# Shaping a minibinder for a moss BTB domain

A tyrosine, able both to pack and to hydrogen-bond, stands out in this site on a potassium channel tetramerisation-type BTB domain-containing protein from Physcomitrium patens.

The target sequence: MGNCCCGCKKWNKHVRFNVGGAKFDTTFGTVTRRGKDRTNLLALMVTKRWCCRRRRGLKRLTTIYSNAETFIDRDGTHFRHILNWLRDGDGVVPELDAASYRALLKEAEYYRLDKMVKAIWEVLNPTMEYVAKN

The starting minibinder, 87 residues long: SEEEDAAFFNKTMKKMMDAVAKGDMKKVSKLMDKVFDNFGLDDLKPLAHKIMNRKLKKIMKNMSDSQKKFAFYGAFGSMLDELAEND

In silico complex, binder last:
Amino acid sequence: MGNCCCGCKKWNKHVRFNVGGAKFDTTFGTVTRRGKDRTNLLALMVTKRWCCRRRRGLKRLTTIYSNAETFIDRDGTHFRHILNWLRDGDGVVPELDAASYRALLKEAEYYRLDKMVKAIWEVLNPTMEYVAKN
Amino acid sequence: SEEEDAAFFNKTMKKMMDAVAKGDMKKVSKLMDKVFDNFGLDDLKPLAHKIMNRKLKKIMKNMSDSQKKFAFYGAFGSMLDELAEND
Repeated sequence: MGNCCCGCKKWNKHVRFNVGGAKFDTTFGTVTRRGKDRTNLLALMVTKRWCCRRRRGLKRLTTIYSNAETFIDRDGTHFRHILNWLRDGDGVVPELDAASYRALLKEAEYYRLDKMVKAIWEVLNPTMEYVAKN
Repeated sequence: SEEEDAAFFNKTMKKMMDAVAKGDMKKVSKLMDKVFDNFGLDDLKPLAHKIMNRKLKKIMKNMSDSQKKFAFYGAFGSMLDELAEND
């Protein structure tokens, strides 16, 4: 569910990223896919900061620290597509040229978005070529 | 209050960043202790210092004063994450 043990509205918690100088705003619910994906790197960064099992003092200090944006030393050009996948998910990728798909694939791999990686790879390597022998 | 804690932390963080840029590691250590005192984390000080000493060793290498401030800020957040993992 979306509520943590401290009673705050966990899914609506504001999350700010600075990816190579490009700034993005999103929510805890988005980066974790409302609990459906807690293993991607963006979710791990956010989940640890909001873990209700932390000591109260450490939780409070971490919350104060995290009100600033999180800097990620990566190319931010395609980060919007990472966030949109997390928002909408499940096999929907943007329409991009091949070079942009390859760049986005590298970013999806970095953030450990396995389903996104598969979806982009399938666009770049359509099954029709494999199946066309039949 | 939580507003007072945030103001204290933000002010103290600025002081630590300035001290790092000047190479005043005694002041950084003292200010970090004050932060941990304020949040009831006295027992975590030895581990926090160990983690930060390791990260600051990297910071002092080949960085400008301005770069050291930003690297320190990021290292502090990374230290908090490590402390949480060793809870």

Every structure and binding outcome here is computed rather than measured.

That tyrosine is the target's Tyr65. At the start, the binder's Phe9, Tyr73, Phe76 and Leu80 surround it, Val35 and Phe39 cover the target's Leu61, and acidic binder residues pair with basic target residues nearby. Each round makes one or more swaps in the working design, meaning the best binder so far.

## The tyrosine and the patch around Tyr110

The binder's Leu41, in a loop, rests against target Gly57 and Leu58, while its Tyr73, in helix 4, packs and hydrogen-bonds with target Tyr65. Should L41T+Y73H go forward in affinity maturation?

Yes; it is predicted to boost binding, and it becomes the working design. Thr41 keeps the same partners, and His73 now hydrogen-bonds to the tyrosine's side chain. The binder's Met13 also reaches that tyrosine, and its Asn62 and Met63 engage target Arg112. The broader contact may explain the gain, though neither swap can be credited alone.

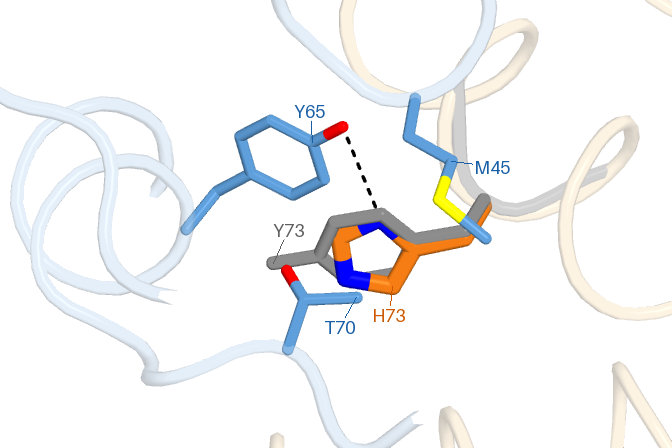
Y73H beside target Met45, Tyr65 and Thr70, with the old binder laid onto the new pose, the old side chain gray, the new one orange and target residues blue. Here and below, any dashes link polar atoms that lie close in one sampled model; some don't hold up in repeat predictions, and the text doesn't count them.

The binder's loop residue Met63 touches target Arg112, and its Phe70, in helix 4, lies against target Met45, Phe71, Ile72 and Tyr110. True or false: M63D+F70N strengthens binding?

False; predicted binding gets weaker, and no reliable complex emerges. Losing both hydrophobic side chains without compensation may be the cause.

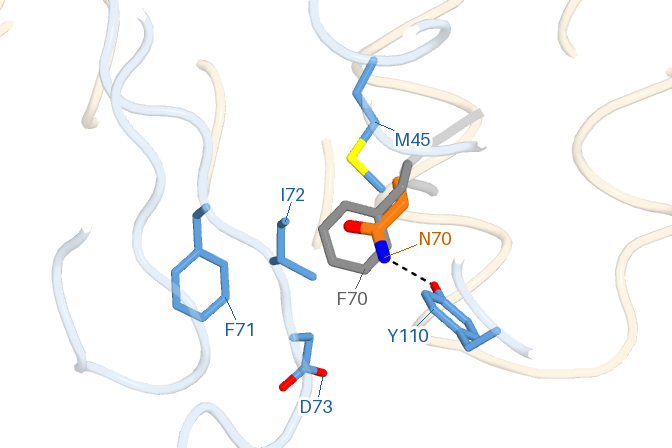
F70N among target Met45, Phe71, Ile72 and Tyr110.

The binder's Ala6 grazes target Ile64 from helix 1. In helix 3, its Asp43 forms a salt bridge with target Arg55 and its Leu44 brushes target Arg55 and Leu58. Its Gly74, in helix 4, skims target Leu44, Met45, Val46 and Tyr65. How does A6E+D43N+L44R+G74P compare with the working design?

It probably underperforms by a wide margin, with its placement unresolved. Proline could disrupt helix 4 and asparagine cannot keep the salt bridge, but the effects are inseparable.

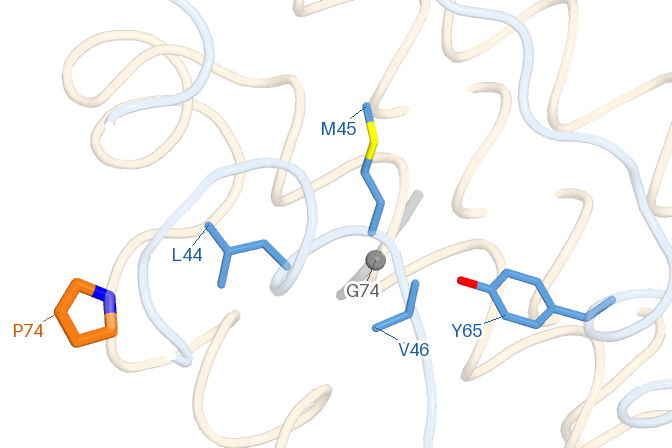
G74P laid onto the earlier pose, near target Leu44, Met45, Val46 and Tyr65.

The binder's Phe70 covers the patch around target Met45 and Tyr110, and its His73 bonds to target Tyr65. If you tried F70N+H73I, what would you anticipate?

A decline is predicted, with no dependable bound arrangement. Giving up both rings may leave helix 4 too little support in this setting.

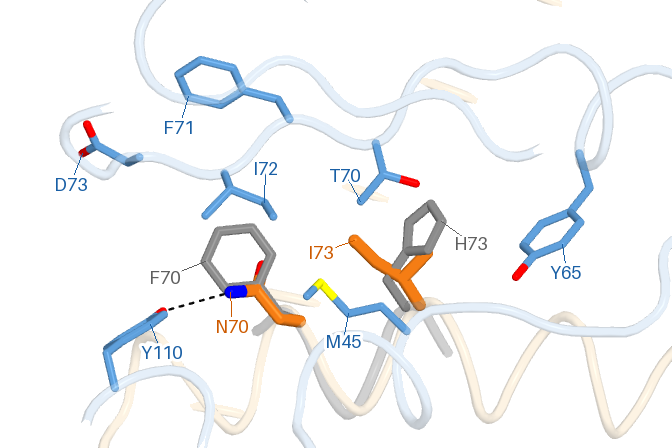
F70N+H73I facing target Met45, Tyr65, Phe71 and Tyr110.

The binder's Gln67, early in helix 4, contacts target Leu41 and Tyr110 and hydrogen-bonds to the latter's backbone. Does Q67N make the association less stable?

Yes, the modelled association becomes far less stable and its geometry uncertain. Asparagine has the same amide on a chain one carbon shorter, which may not reach that backbone as the helix currently sits.

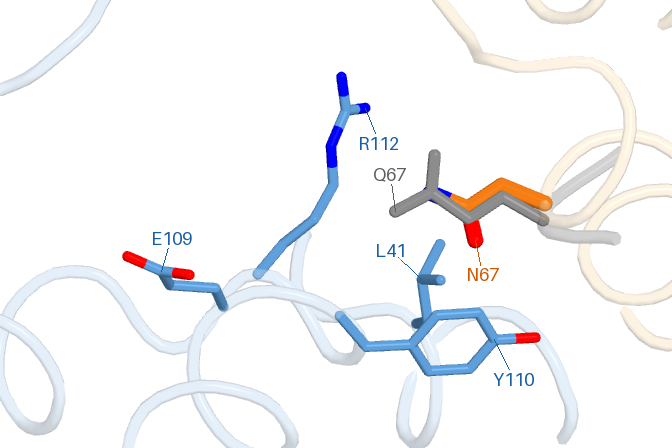
Q67N laid onto the earlier pose, near target Leu41, Tyr110 and Arg112.

## The loops and the basic rim

The binder's Thr41 sits against target Gly57 and Leu58, and its Asn62, in another loop, makes a backbone hydrogen bond to target Arg112. How would you characterise the impact of T41S+N62D on the bound state?

Its predicted stability is about the same, so the working design stays. The smaller Ser41 only grazes its partners and Asp62 has no lasting contact, suggesting that these loop contacts contribute little.

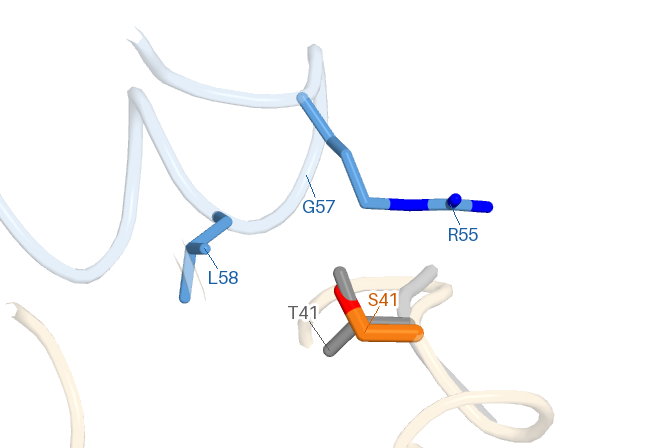
T41S beside target Arg55, Gly57 and Leu58.

The binder's terminal Ser1 brushes target Arg60, and its Ala84, late in helix 4, lightly meets target Cys52, Arg53, Arg54 and Leu58. Does S1E+A84W belong in affinity maturation?

No; it is predicted to undermine binding severely, leaving no clear docking position. The bulky tryptophan may crowd the rim, although it is not tested alone.

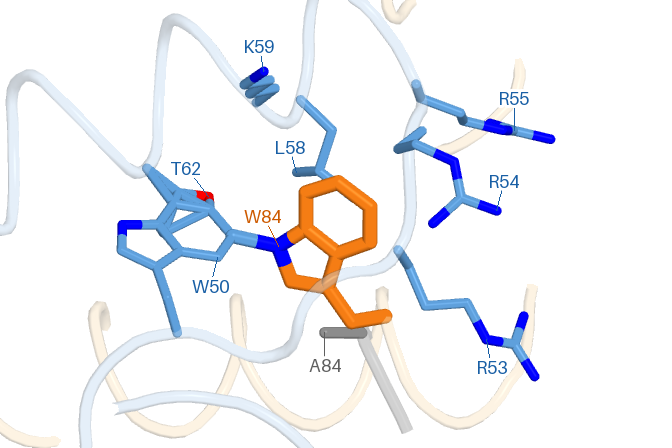
A84W near target Trp50, Arg53, Arg54 and Leu58.

The binder's Thr41 meets target Gly57 and Leu58, and its Phe70 covers the patch at target Met45. Along helix 4, its Gly74 skims target Leu44 through Val46, and its Gly77 skims target Thr47 and Tyr65. True or false: T41L+F70D+G74A+G77K strengthens binding?

False; computed binding gets much weaker, and no trustworthy complex forms. Placing charged aspartate and lysine against a largely nonpolar surface is a plausible cause.

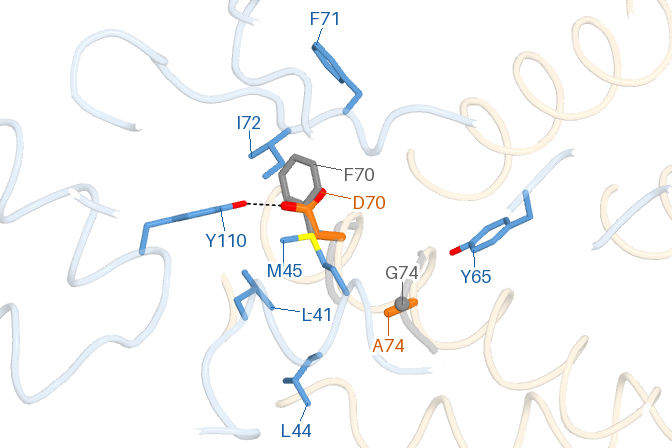
F70D+G74A near target Leu44, Met45, Phe71 and Tyr110.

## Helix 4 and its flanks

The binder's Ser78, midway along helix 4, just reaches target Thr47. How does S78L measure up against the working design?

It probably matches it, and is not kept. Leu78 packs against that threonine and the binder's Phe70 picks up target Thr70, so extra contact need not improve a prediction.

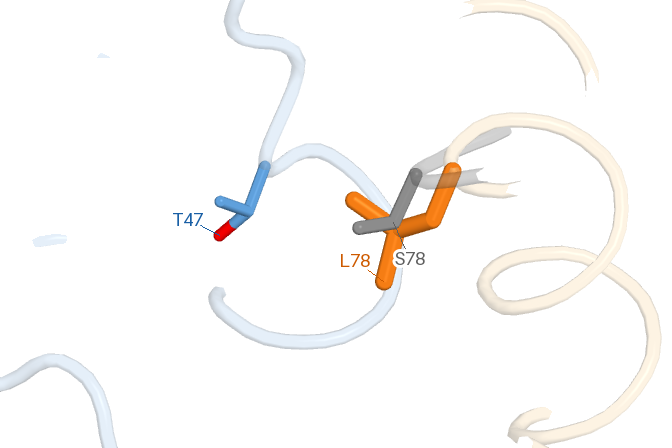
S78L next to target Thr47.

The binder's Phe70 lies on target Met45, Phe71, Ile72 and Tyr110, while its Gly77 hardly meets target Thr47 and Tyr65. What would you expect from F70N+G77T?

An improvement is predicted, and both swaps are carried forward. Asn70 touches target Met45 and hydrogen-bonds to target Tyr110. The binder's Thr77 and Asp81 both pack and hydrogen-bond with target Tyr65, although its Met13 leaves that ring and its Asn62 and His73 lose backbone bonds. Since F70N fares worse with other partners, threonine filling the space beside the tyrosine may be what makes it workable.

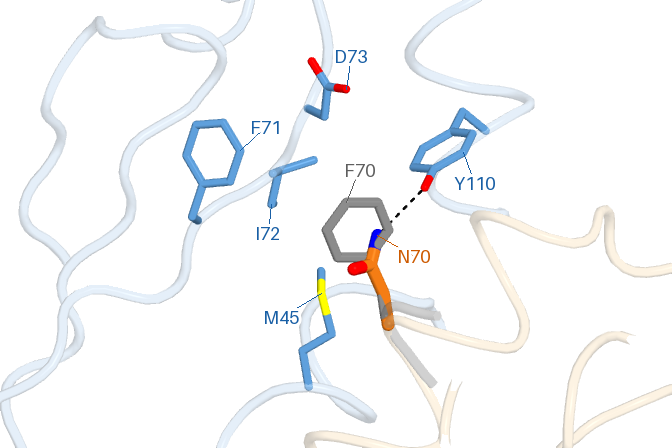
F70N near target Met45, Ile72, Asp73 and Tyr110.

In this working design, the binder's Gln67 still touches target Leu41 and bonds to the backbone of target Tyr110. Does Q67N loosen the association here?

Yes, the association is predicted to be far less stable, with no settled pose. Shorter reach is again the likely reason.

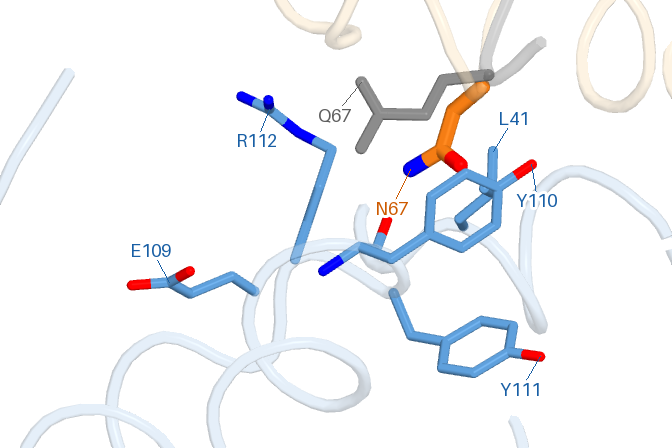
Q67N laid onto the earlier pose, beside target Leu41, Tyr110 and Tyr111.

The binder's Phe39, in helix 2, covers target Arg60, Leu61 and Ile64, and its Thr41 adjoins target Gly57 and Leu58. What does F39Y+T41E do to the bound state?

The modelled bound state is destabilised. Glu41 gains a salt bridge to target Arg55 and bonds to the target backbone, and the binder's Ala84 reaches target Trp50. However, Tyr39 loses target Ile64, and the binder's Phe9 leaves target Tyr65. The new polar contacts apparently do not repay the lost hydrophobic packing.

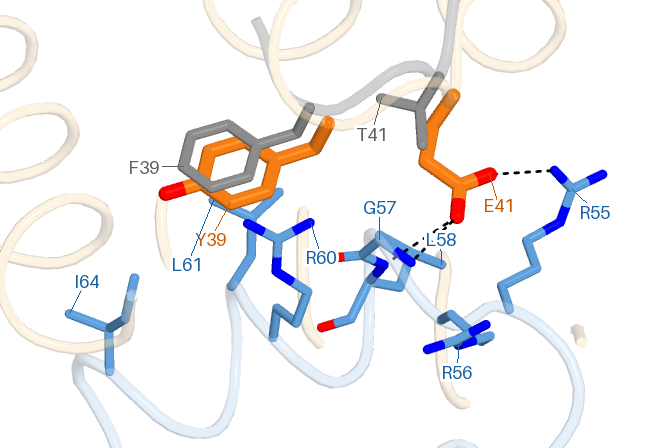
F39Y+T41E along target Arg55, Gly57, Leu61 and Ile64.

The binder's Asn62 now hydrogen-bonds to the backbone of target Asn134, and its Ser78 rests on target Thr47. Should affinity maturation take up N62T+S78D?

No; it is expected to undermine binding badly, and the binder cannot be placed reliably. Position 78 tolerates leucine earlier, so partly burying a charge may be the difficulty, though the loop swap could contribute.

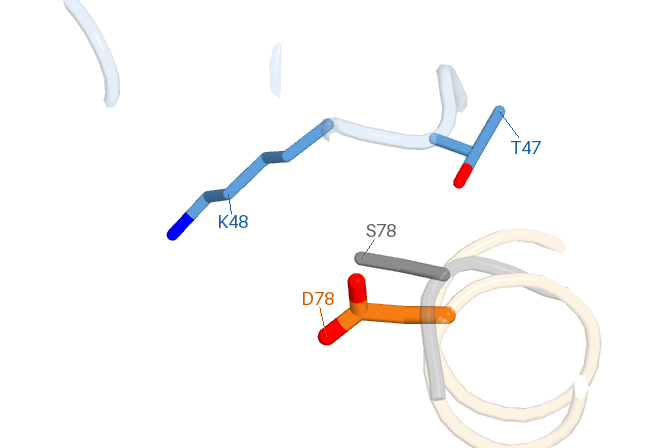
S78D beside target Thr47 and Lys48.

The binder's Met60, in helix 3, grazes target Arg112. In helix 4, its Gln67 holds target Tyr110, its Asp81 bonds to target Arg54 and Tyr65, and its Leu83 meets target Leu58. True or false: M60E+Q67W+D81N+L83V strengthens binding?

False; predicted binding is far weaker, without a credible complex. Added bulk at 67, lost charge at 81 and shorter reach at 83 could each contribute.

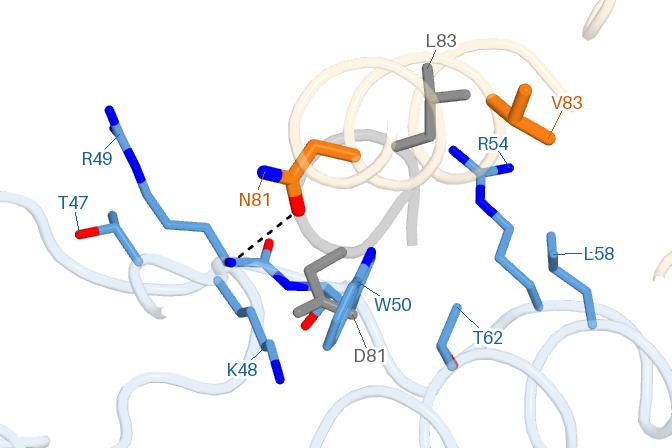
D81N+L83V near target Thr47, Arg49, Arg54 and Leu58.

The binder's Asp5, in helix 1, and Asp81 form salt bridges with target Arg60 and Arg54 respectively. Its Lys58, in helix 3, touches target Leu44, and its Glu85, in helix 4, touches target Cys51. How does D5M+K58V+D81I+E85M compare with the working design?

It probably falls far short, and its position is undetermined. Stripping acidic side chains likely sacrifices attraction to this arginine-rich surface.

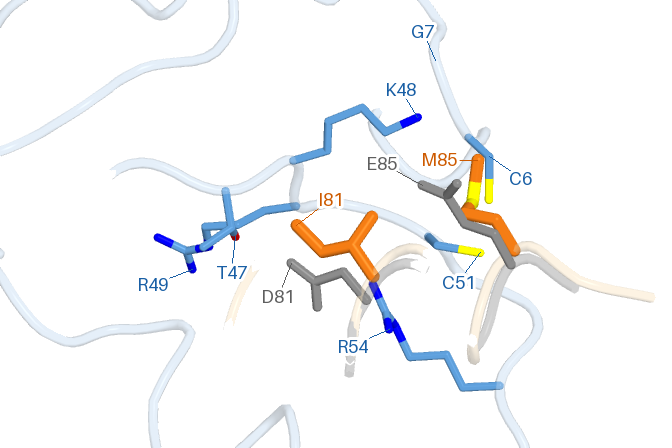
D81I+E85M laid onto the earlier pose, near target Lys48, Arg49, Cys51 and Arg54.

The binder's Asp43 and His73 now lack persistent target contacts. Its Gln67 still holds target Leu41 and Tyr110, and its Gly74 skims target Leu44, Met45 and Thr47. If you tried D43S+Q67N+H73I+G74A, what would you anticipate?

A large improvement is predicted, and all four swaps enter the working design. The binder shifts: Ile73 packs against target Met45 and Thr70 and makes a backbone hydrogen bond to target Tyr65, while Ala74 settles on target Leu44. Asn67 only brushes target Arg74 and Tyr110, and Ser43 has no steady partner.

The binder's Ser66 trades target Tyr110 for target Asp73, and its Met63 releases target Arg112. Its Asp5 gains target Ile64 and its Met13 regains target Tyr65. New nonpolar packing may reseat the helix so that glutamine's reach is no longer needed, which would explain why a swap that is harmful alone is acceptable here.

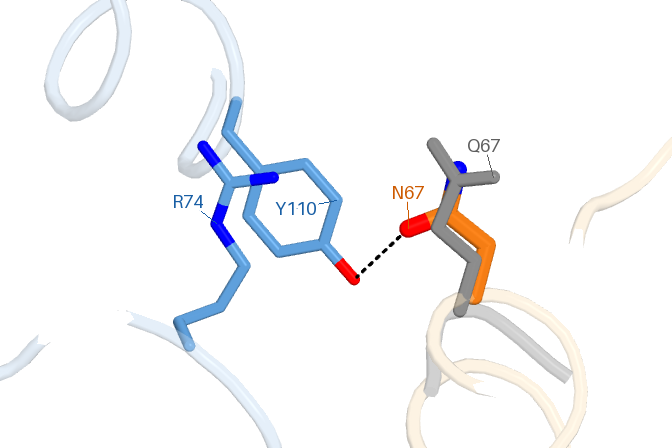
Q67N beside target Arg74 and Tyr110, with the old binder laid onto the new pose.

## The tail and the helix face

The binder's terminal Asp87 lies against target Arg54. Does D87N make the association less stable?

Yes, the computed association is less stable. Asn87 only grazes target Arg54, Arg55 and Leu58. The binder's Phe36 gains target Leu61, but its Ser66 and Asn70 lose contacts with target Asp73. A negative charge probably suits the basic rim, though the local contacts do not explain those distant losses.

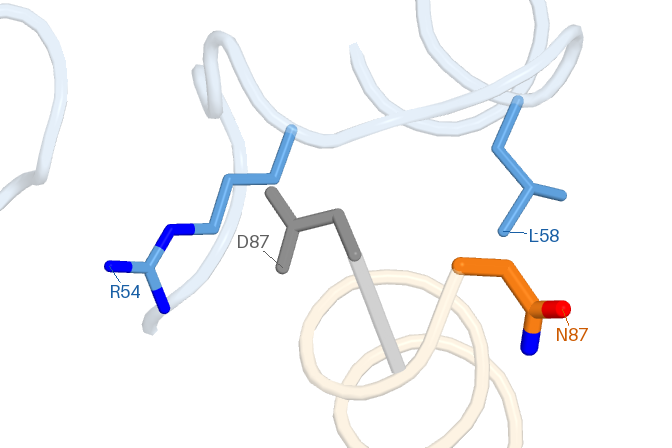
D87N near target Arg54 and Leu58, with the old binder laid onto the new pose.

The binder's Asp5 pairs with target Arg60, and its Asn70 hydrogen-bonds to target Asp73 and Tyr110. Its Ala74 touches target Leu44, and its Leu80 covers target Leu61 and Tyr65. How would you describe the effect of D5N+N70H+A74D+L80E on the bound state?

It is predicted to be strongly destabilised, with no convincing pose. Carboxylates at nonpolar positions 74 and 80 are likely costly to bury, and the other swaps may break useful polar bonds.

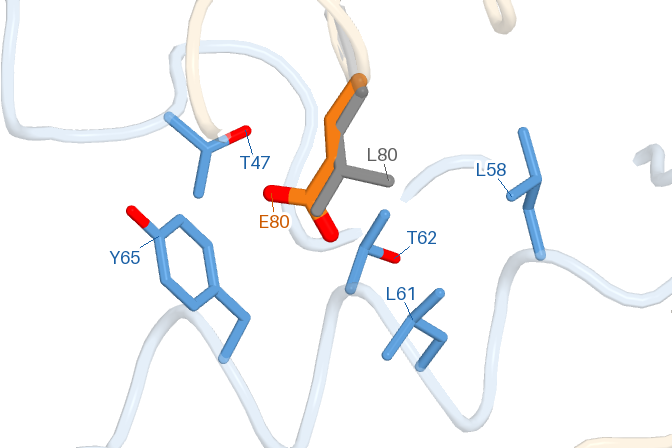
L80E laid onto the earlier pose, among target Leu58, Leu61 and Tyr65.

The binder's Ala71, in helix 4, makes no sustained contact with the target. Should A71M go forward in affinity maturation?

Yes; it is predicted to boost binding, and it is kept. Met71 reaches target Leu41, and the binder's Phe36 gains target Leu61 while its Asp87 leaves target Arg54. The long, flexible side chain probably covers hydrophobic surface beyond alanine's reach.

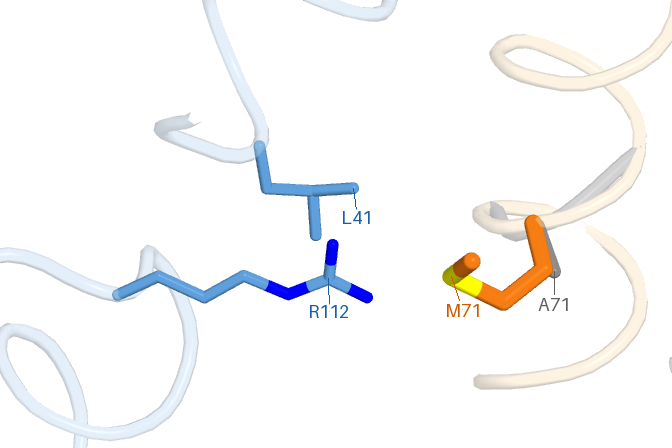
A71M beside target Leu41 and Arg112.

## The interface as a whole

The best design carries L41T+D43S+Q67N+F70N+A71M+Y73I+G74A+G77T and is predicted to bind far better than the start, with a confidently modelled interface.

Its sequence: SEEEDAAFFNKTMKKMMDAVAKGDMKKVSKLMDKVFDNFGTDSLKPLAHKIMNRKLKKIMKNMSDSNKKNMFIAAFTSMLDELAEND

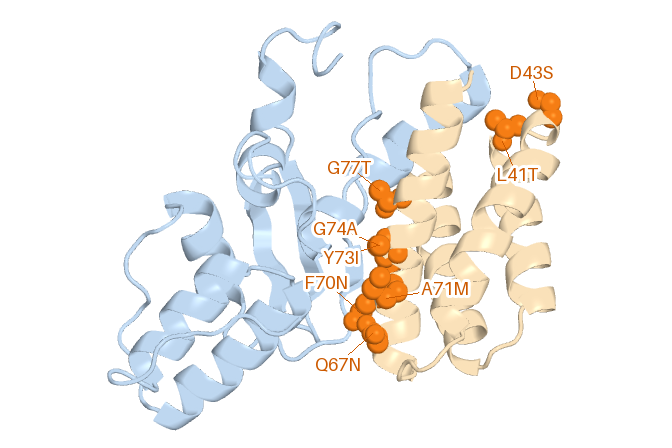
The whole final complex, with the target pale blue, the binder pale orange and side chains that differ from the start as orange spheres.

The predictions favor a hydrophobic cover over target Leu58, Leu61, Ile64 and Tyr65, supplied by the binder's Phe9, Met13, Val35, Phe36, Phe39, Phe76, Leu80 and Leu83. Along helix 4, they favor nonpolar Met71, Ile73 and Ala74 against target Leu41, Met45 and Leu44 respectively, and a compact Thr77 that both packs and hydrogen-bonds with target Tyr65. Of these swaps, only A71M is tested alone.

Around that core, the favored side chains are polar. The binder's Ser66, Asn67, Lys69 and Asn70 engage the patch formed by target Asp73 and Tyr110, while its acidic Asp5, Asp81 and Glu85 face the basic target residues Arg60, Lys48 and Arg49. An acidic tail residue is also preferred.

The predictions disfavor combinations that remove those acids, put charge or proline into the packed face of helix 4, or place tryptophan at binder position 84. They also favor judging swaps in context, since the asparagines at binder positions 67 and 70 appear in improved designs only alongside particular changes elsewhere on the same helix.